Biochemist: The target is HicA, the toxin of a toxin-antitoxin pair from Pseudomonadota.

Its sequence: MKVRHKSTLHAVFRRPTHGGIVFAEIESLIVALGGEVREGAGSRVAFELNGSRRYLHRPHPGKDAKKYQVEEVREWFIELGVTP

The starting design, a 90-residue minibinder: MRQRRRARIRYLIERYLEAARQFVRQYPGNEDRQDQYHRIENAYYLLFDFVERGDLREVLRRLRRLLRRIRYRYFRRLIRRLIRRIRRIA

What is the site like?

Structural biologist: On HicA, it spans strands carrying Arg44, Arg53, Arg54, Tyr55, Leu56 and His57, loop residues including Lys66, and a helical stretch with Tyr68, Glu72, Glu75 and Glu79. The strands are thus rich in positive charge and the helical part in negative charge. The binder meets them with its second and third helices. All the structures here are computer models, and the outcomes are predicted from them, not measured.

Biochemist: The first trial edits the binder with His38Tyr + Asp49Glu. What happens?

Structural biologist: The ranking is about the same, so the start remains the working design. Both positions are on helix 2. Tyrosine rests against the target's His57 as histidine does, and glutamate keeps the salt bridge to the target's Arg53. A ring replaces a ring, and an acid replaces an acid.

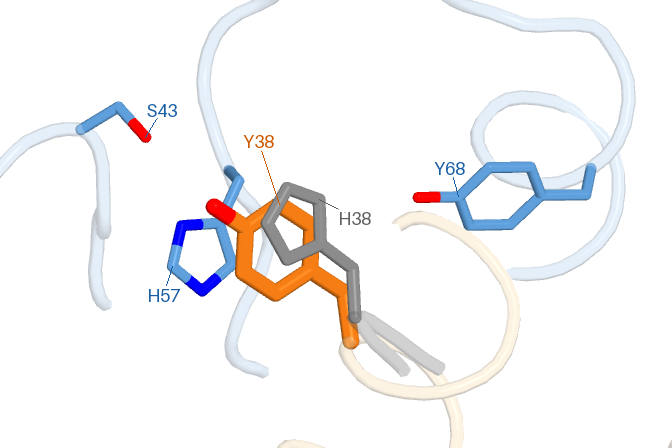
His38Tyr near target Ser43, His57 and Tyr68, with the old side chain gray, the new one orange and target residues blue. The close-ups each come from a single predicted structure, whose polar contacts are dashed; only those that persist from model to model count as bonds in the text.

Biochemist: What about Glu41Asp + Leu46Thr?

Structural biologist: The predicted effect is positive, and both edits enter the working design. The shorter Asp41 retains the salt bridge to HicA's Arg44 and the hydrogen bond to its His57. Thr46, smaller and more polar than leucine, still lies against the target's Arg54. Elsewhere, binder Asn42 gains contact with target Leu56, while binder Asp35 stops packing against target Lys66. Shorter side chains may let helix 2 settle more snugly, but neither edit can be credited alone.

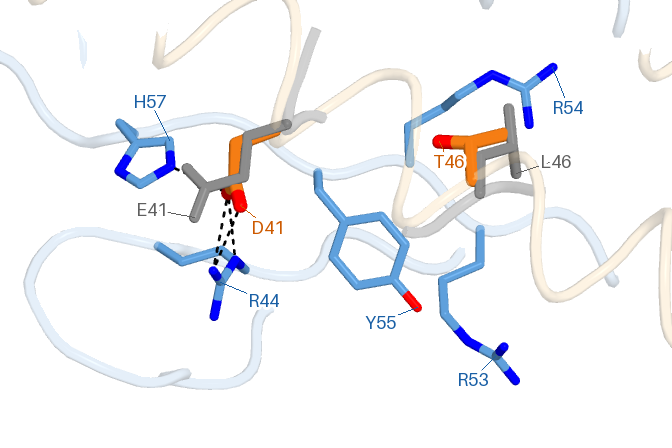
Glu41Asp + Leu46Thr, with target Arg44, Arg53, Arg54, Tyr55 and His57.

Biochemist: How does His38Asn fare?

Structural biologist: It comes out about level in the prediction and is not kept. Asparagine also touches HicA's His57, which suggests that this contact does not require an aromatic ring.

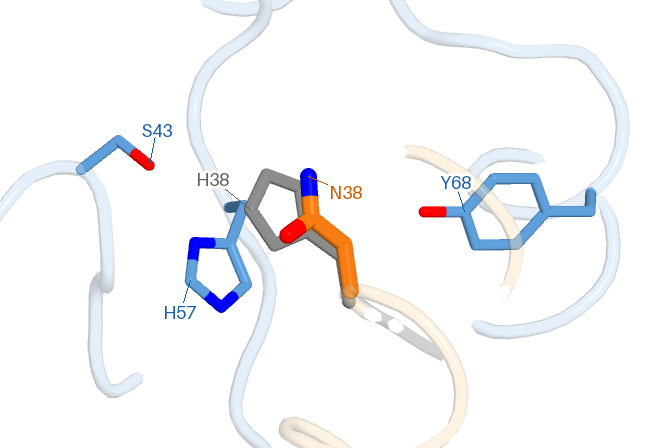
His38Asn beside the target's Ser43, His57 and Tyr68.

Biochemist: And Arg39Tyr?

Structural biologist: That ranks worse, so arginine stays. From helix 2, Arg39 leans on the target's Tyr68 and pairs with its Glu72. Tyrosine replaces a flexible, charged side chain with a neutral ring, but this variant cannot be placed reliably on HicA, so its new contacts are unknown.

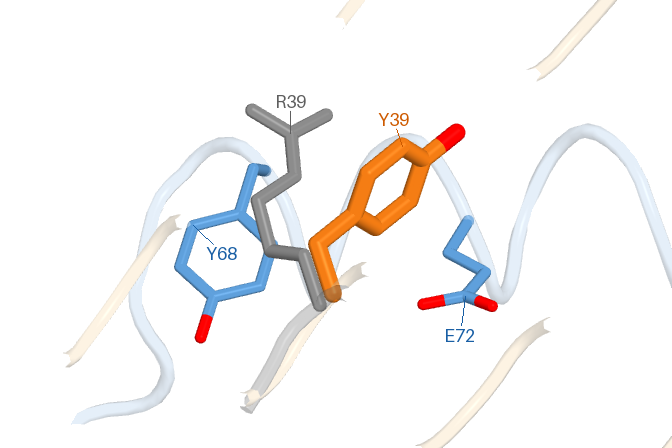
Arg39Tyr with HicA's Tyr68 and Glu72.

Biochemist: What does Thr46Asn do?

Structural biologist: It makes a poorer predicted binder and is dropped. Threonine sits against the target's Arg54, whereas the asparagine model is too uncertain to read. Losing threonine's methyl group and branched shape might matter, though that is only an inference.

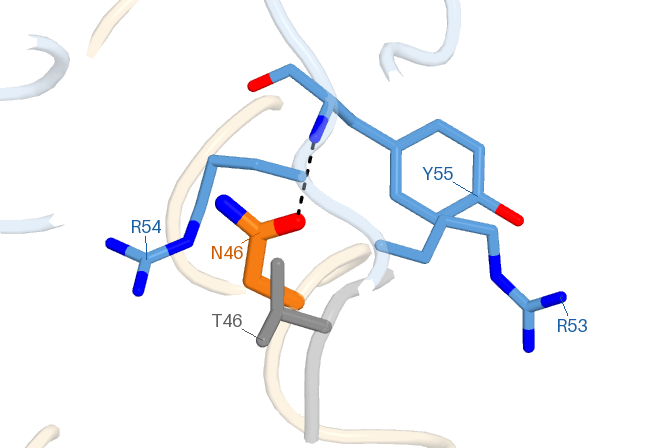
Thr46Asn alongside target Arg53, Arg54 and Tyr55.

Biochemist: How about Asn42Val, also on helix 2?

Structural biologist: The modelled interaction gets stronger, and Val42 joins the working design. Asparagine hydrogen-bonds to the backbone of HicA's Tyr55 and nestles against that residue and Leu56. Valine gives up the bond but keeps the packing. A compact nonpolar side chain plausibly suits these aromatic and aliphatic neighbours, and it avoids the cost of stripping water from an amide.

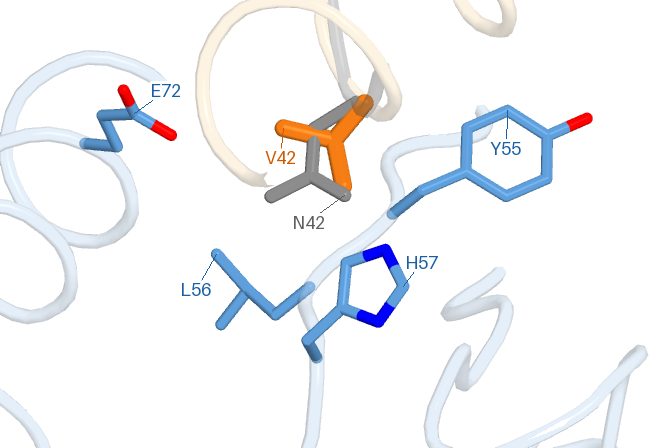
Asn42Val with the target's Tyr55, Leu56, His57 and Glu72.

Biochemist: What comes of Tyr37Phe + Arg39His?

Structural biologist: The pair ranks far worse, and neither edit is kept. Position 37, on helix 2, makes no consistent contact with HicA as either residue. His39 touches the target's Tyr68, as arginine does. Elsewhere, binder Arg21 comes near the similarly charged target Arg44, while binder Val42 meets target His57 and binder Arg65 pairs with target Glu72. This trial cannot separate the two edits.

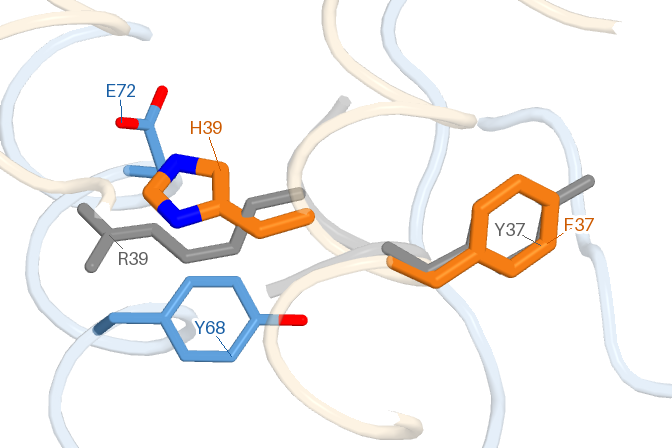
Tyr37Phe + Arg39His, shown with target Tyr68 and Glu72.

Biochemist: And Arg39His by itself?

Structural biologist: The predicted effect is strongly negative, so this edit suffices for a large drop, and Arg39 remains. Contact with HicA's Tyr68 survives, and the same new Val42 and Arg65 contacts appear. However, binder Glu31 loses a salt bridge to target Lys66, and binder Glu58 approaches another acid, target Glu79. Histidine is shorter and mostly neutral, so arginine's reach or charge may be what is missed.

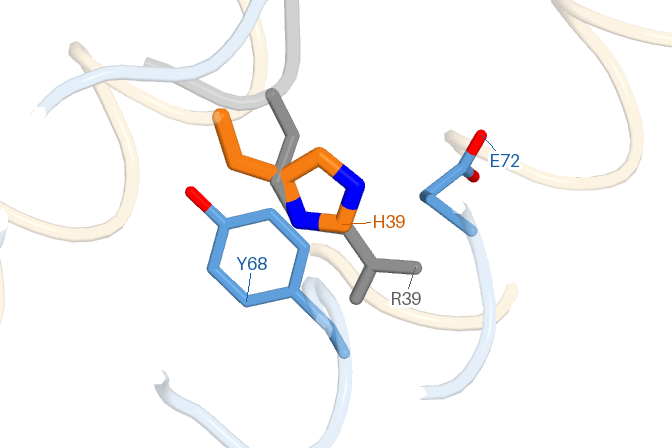
Arg39His next to the target's Tyr68 and Glu72.

Biochemist: Where does Tyr45Met + Leu67Ala land?

Structural biologist: It comes out ahead in the prediction, and both edits are carried forward. On helix 2, Met45 covers the same target residues as tyrosine, Arg44 and Tyr55, and its flexible chain may fit them more easily. Position 67, on helix 3, has no stable contact with HicA before or after, so any effect there is probably indirect. Either edit, or both, could be responsible.

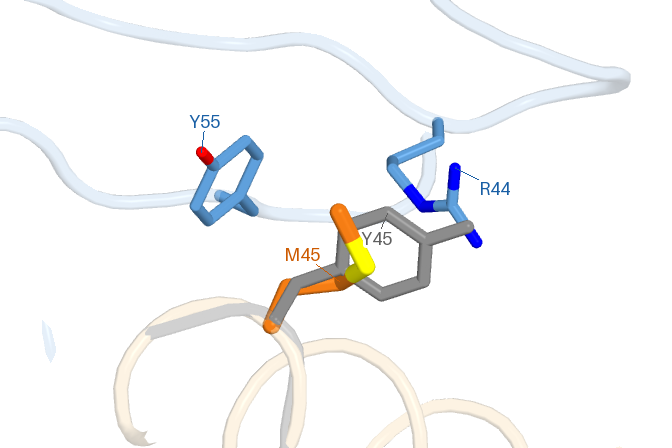
Tyr45Met with HicA's Arg44 and Tyr55.

Biochemist: What is the result of Thr46Glu + Leu78Gln?

Structural biologist: The modelled interaction gets weaker, leaving the working design as it is. Glu46 keeps contact with the target's Arg54 and adds both packing and a backbone hydrogen bond with its Tyr55, but binder Arg62 loses its salt bridge to target Glu79. Position 78, on helix 4, has no lasting target contact either way, though a polar residue there could affect the binder's fold. The cause is unresolved, and added contacts evidently do not guarantee a gain.

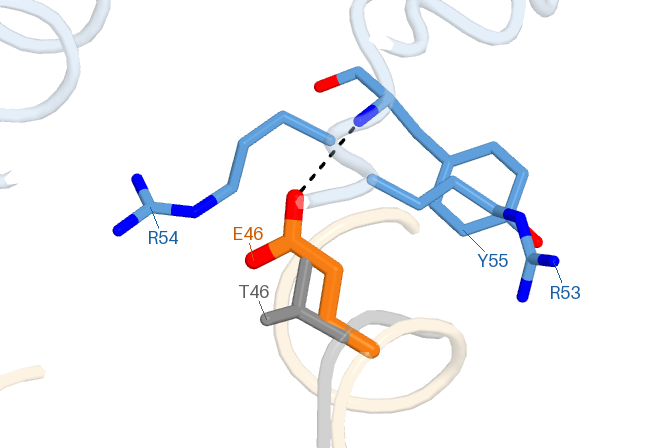
Thr46Glu beside target Arg53, Arg54 and Tyr55.

Biochemist: How does Val42Ser compare?

Structural biologist: It ranks about the same, and valine stays. Val42 here touches HicA's Tyr55, Leu56 and His57, and serine trades that for a hydrogen bond to the Tyr55 backbone. Binder Asp41 also settles against target His57, while binder Asp35 loses its salt bridge to target Lys66. Since serine is polar yet matches valine, small size may explain the advantage over asparagine better than hydrophobicity does.

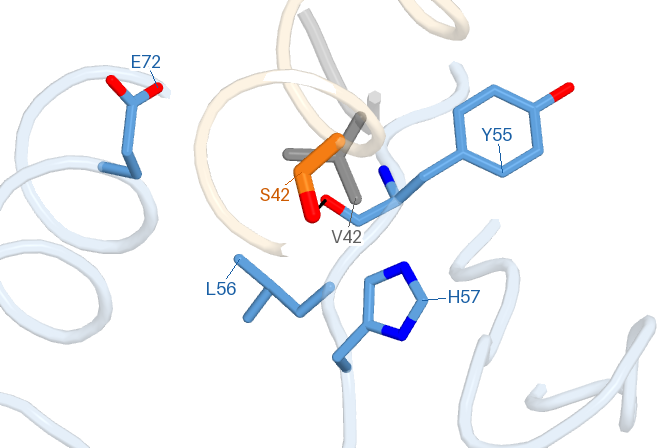
Val42Ser with target Tyr55, Leu56, His57 and Glu72.

Biochemist: What does Arg39His do now that Met45 and Ala67 are present?

Structural biologist: It again gives a far poorer predicted binder and is discarded. Both side chains reach HicA's Tyr68, and binder Asp35 loses its packing against target Lys66. Such modest contact changes do not explain so large a drop.

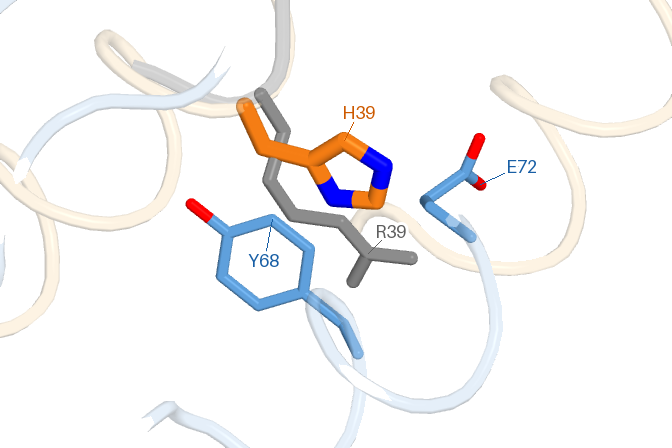
Arg39His, with target Tyr68 and Glu72 drawn.

Biochemist: And the combination His38Asn + Arg39His?

Structural biologist: It comes out far behind in the prediction, so neither edit is adopted. Asn38 and His39 preserve the contacts with the target's His57 and Tyr68, respectively, while the salt bridge from binder Asp35 to target Lys66 disappears. Given the earlier single edits, Arg39His is the likely cause.

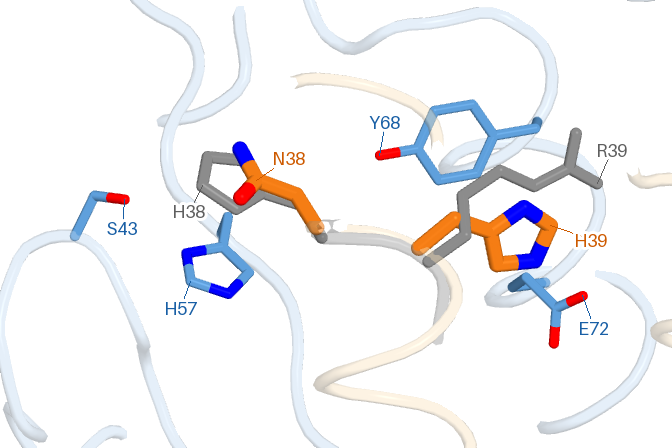
His38Asn + Arg39His near HicA's Ser43, His57, Tyr68 and Glu72.

Biochemist: What happens with Arg62Met, on helix 3?

Structural biologist: The predicted effect is negative, and Arg62 is retained. Arginine lies near the target's positive Arg54 but also forms a salt bridge with its Glu79. Methionine holds no steady contact with HicA, although binder Asp49 gains a hydrogen bond to target Tyr55. The salt bridge seems to be worth more than relief from the repulsion.

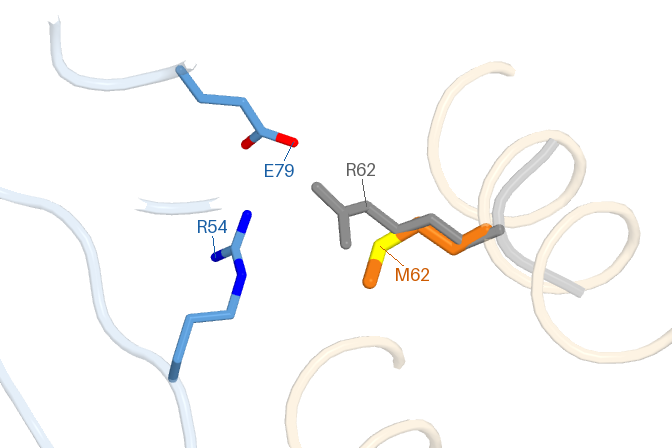
Arg62Met with the target's Arg54 and Glu79.

Biochemist: How about Asp41Trp?

Structural biologist: It ranks far worse and is set aside. Aspartate links to HicA's Arg44 by a salt bridge and to its His57 by a hydrogen bond. With tryptophan, no trustworthy arrangement of the complex emerges. Lost charge and added bulk are both plausible reasons.

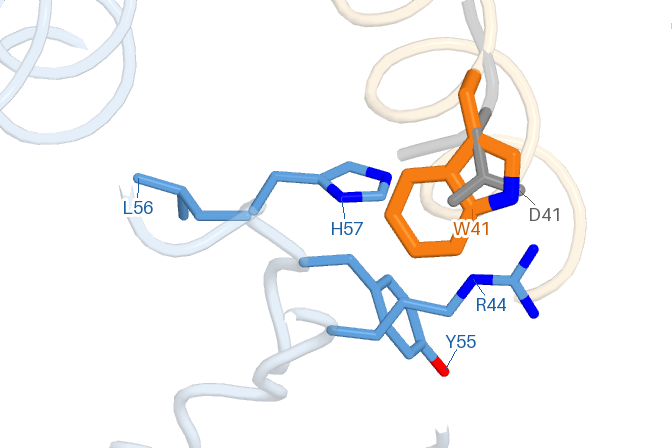
Asp41Trp alongside target Arg44, Tyr55, Leu56 and His57.

Biochemist: What follows from Asp49Arg?

Structural biologist: The modelled interaction gets much weaker, so Asp49 stays. Arginine still touches the target's Arg53, but a salt bridge becomes a meeting of two positive charges. Together with the tolerance of glutamate in the first trial, this suggests that charge matters more here than exact length.

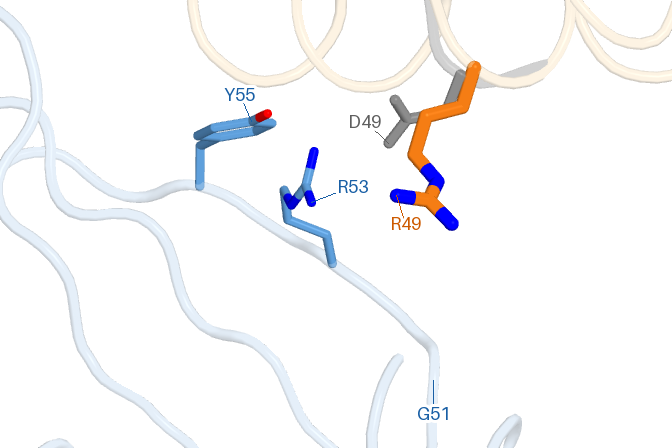
Asp49Arg with HicA's Gly51, Arg53 and Tyr55.

Biochemist: And Leu47Ala?

Structural biologist: It is a better predicted binder and becomes the working design. Neither residue at this helix 2 position keeps up a contact with HicA. Nearby, binder Asp49 gains a hydrogen bond and packing with target Tyr55, while binder Asp35 loses packing with target Lys66. Alanine is small and favors helices, so it may subtly change how the helix sits, but no direct contact explains the gain.

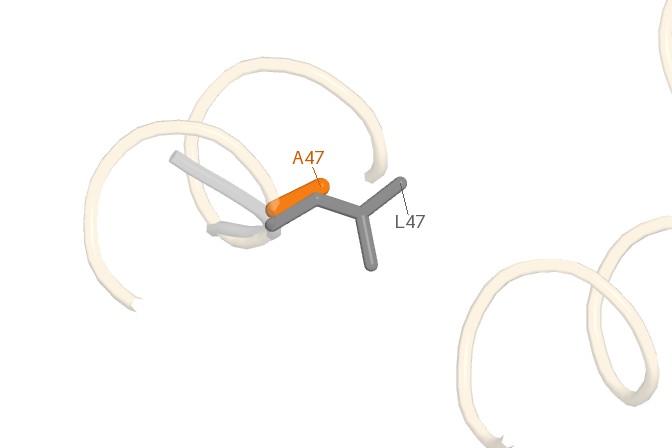
Leu47Ala, with no target residue near enough to be drawn.

Biochemist: Which design is best overall?

Structural biologist: The one carrying Glu41Asp + Asn42Val + Tyr45Met + Leu46Thr + Leu47Ala + Leu67Ala. It ranks far better than the start, and its interface is predicted with confidence.

Its sequence: MRQRRRARIRYLIERYLEAARQFVRQYPGNEDRQDQYHRIDVAYMTAFDFVERGDLREVLRRLRRLARRIRYRYFRRLIRRLIRRIRRIA

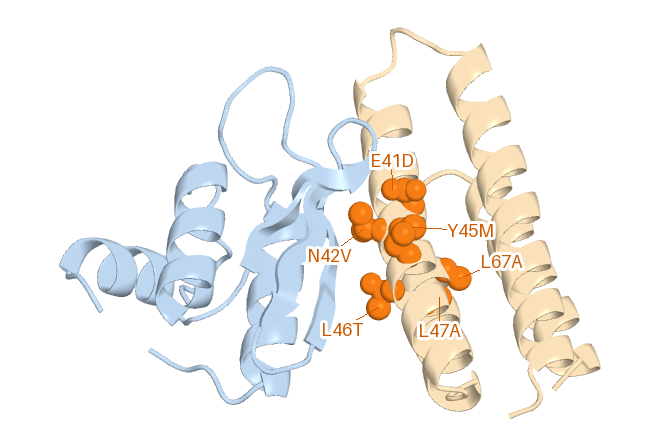
The whole final complex, with the target pale blue, the binder pale orange and side chains that differ from the start as orange spheres.

Biochemist: So what does this target want from a binder?

Structural biologist: The predictions favor a helix that presents acids to HicA's basic strands: Asp41 for the target's Arg44 and His57, and an acid at 49 for its Arg53. Between them, they favor a small valine or serine at 42 beside target Tyr55. Methionine at 45 and threonine at 46 pack along the same strands, although each arrives with a partner edit. Binder position 38 is tolerant, and alanine is preferred to leucine at 47, off the interface.

Toward HicA's acidic helical stretch, the predictions favor arginines: Arg39 against target Tyr68 and Arg62 paired with target Glu79. Binder Arg69 and Asp35 add salt bridges to target Glu75 and Lys66, respectively, though no trial edits them. The changes to avoid, by these predictions, are histidine or tyrosine at 39, tryptophan at 41, asparagine at 46, a positive charge at 49 and loss of the arginine at 62.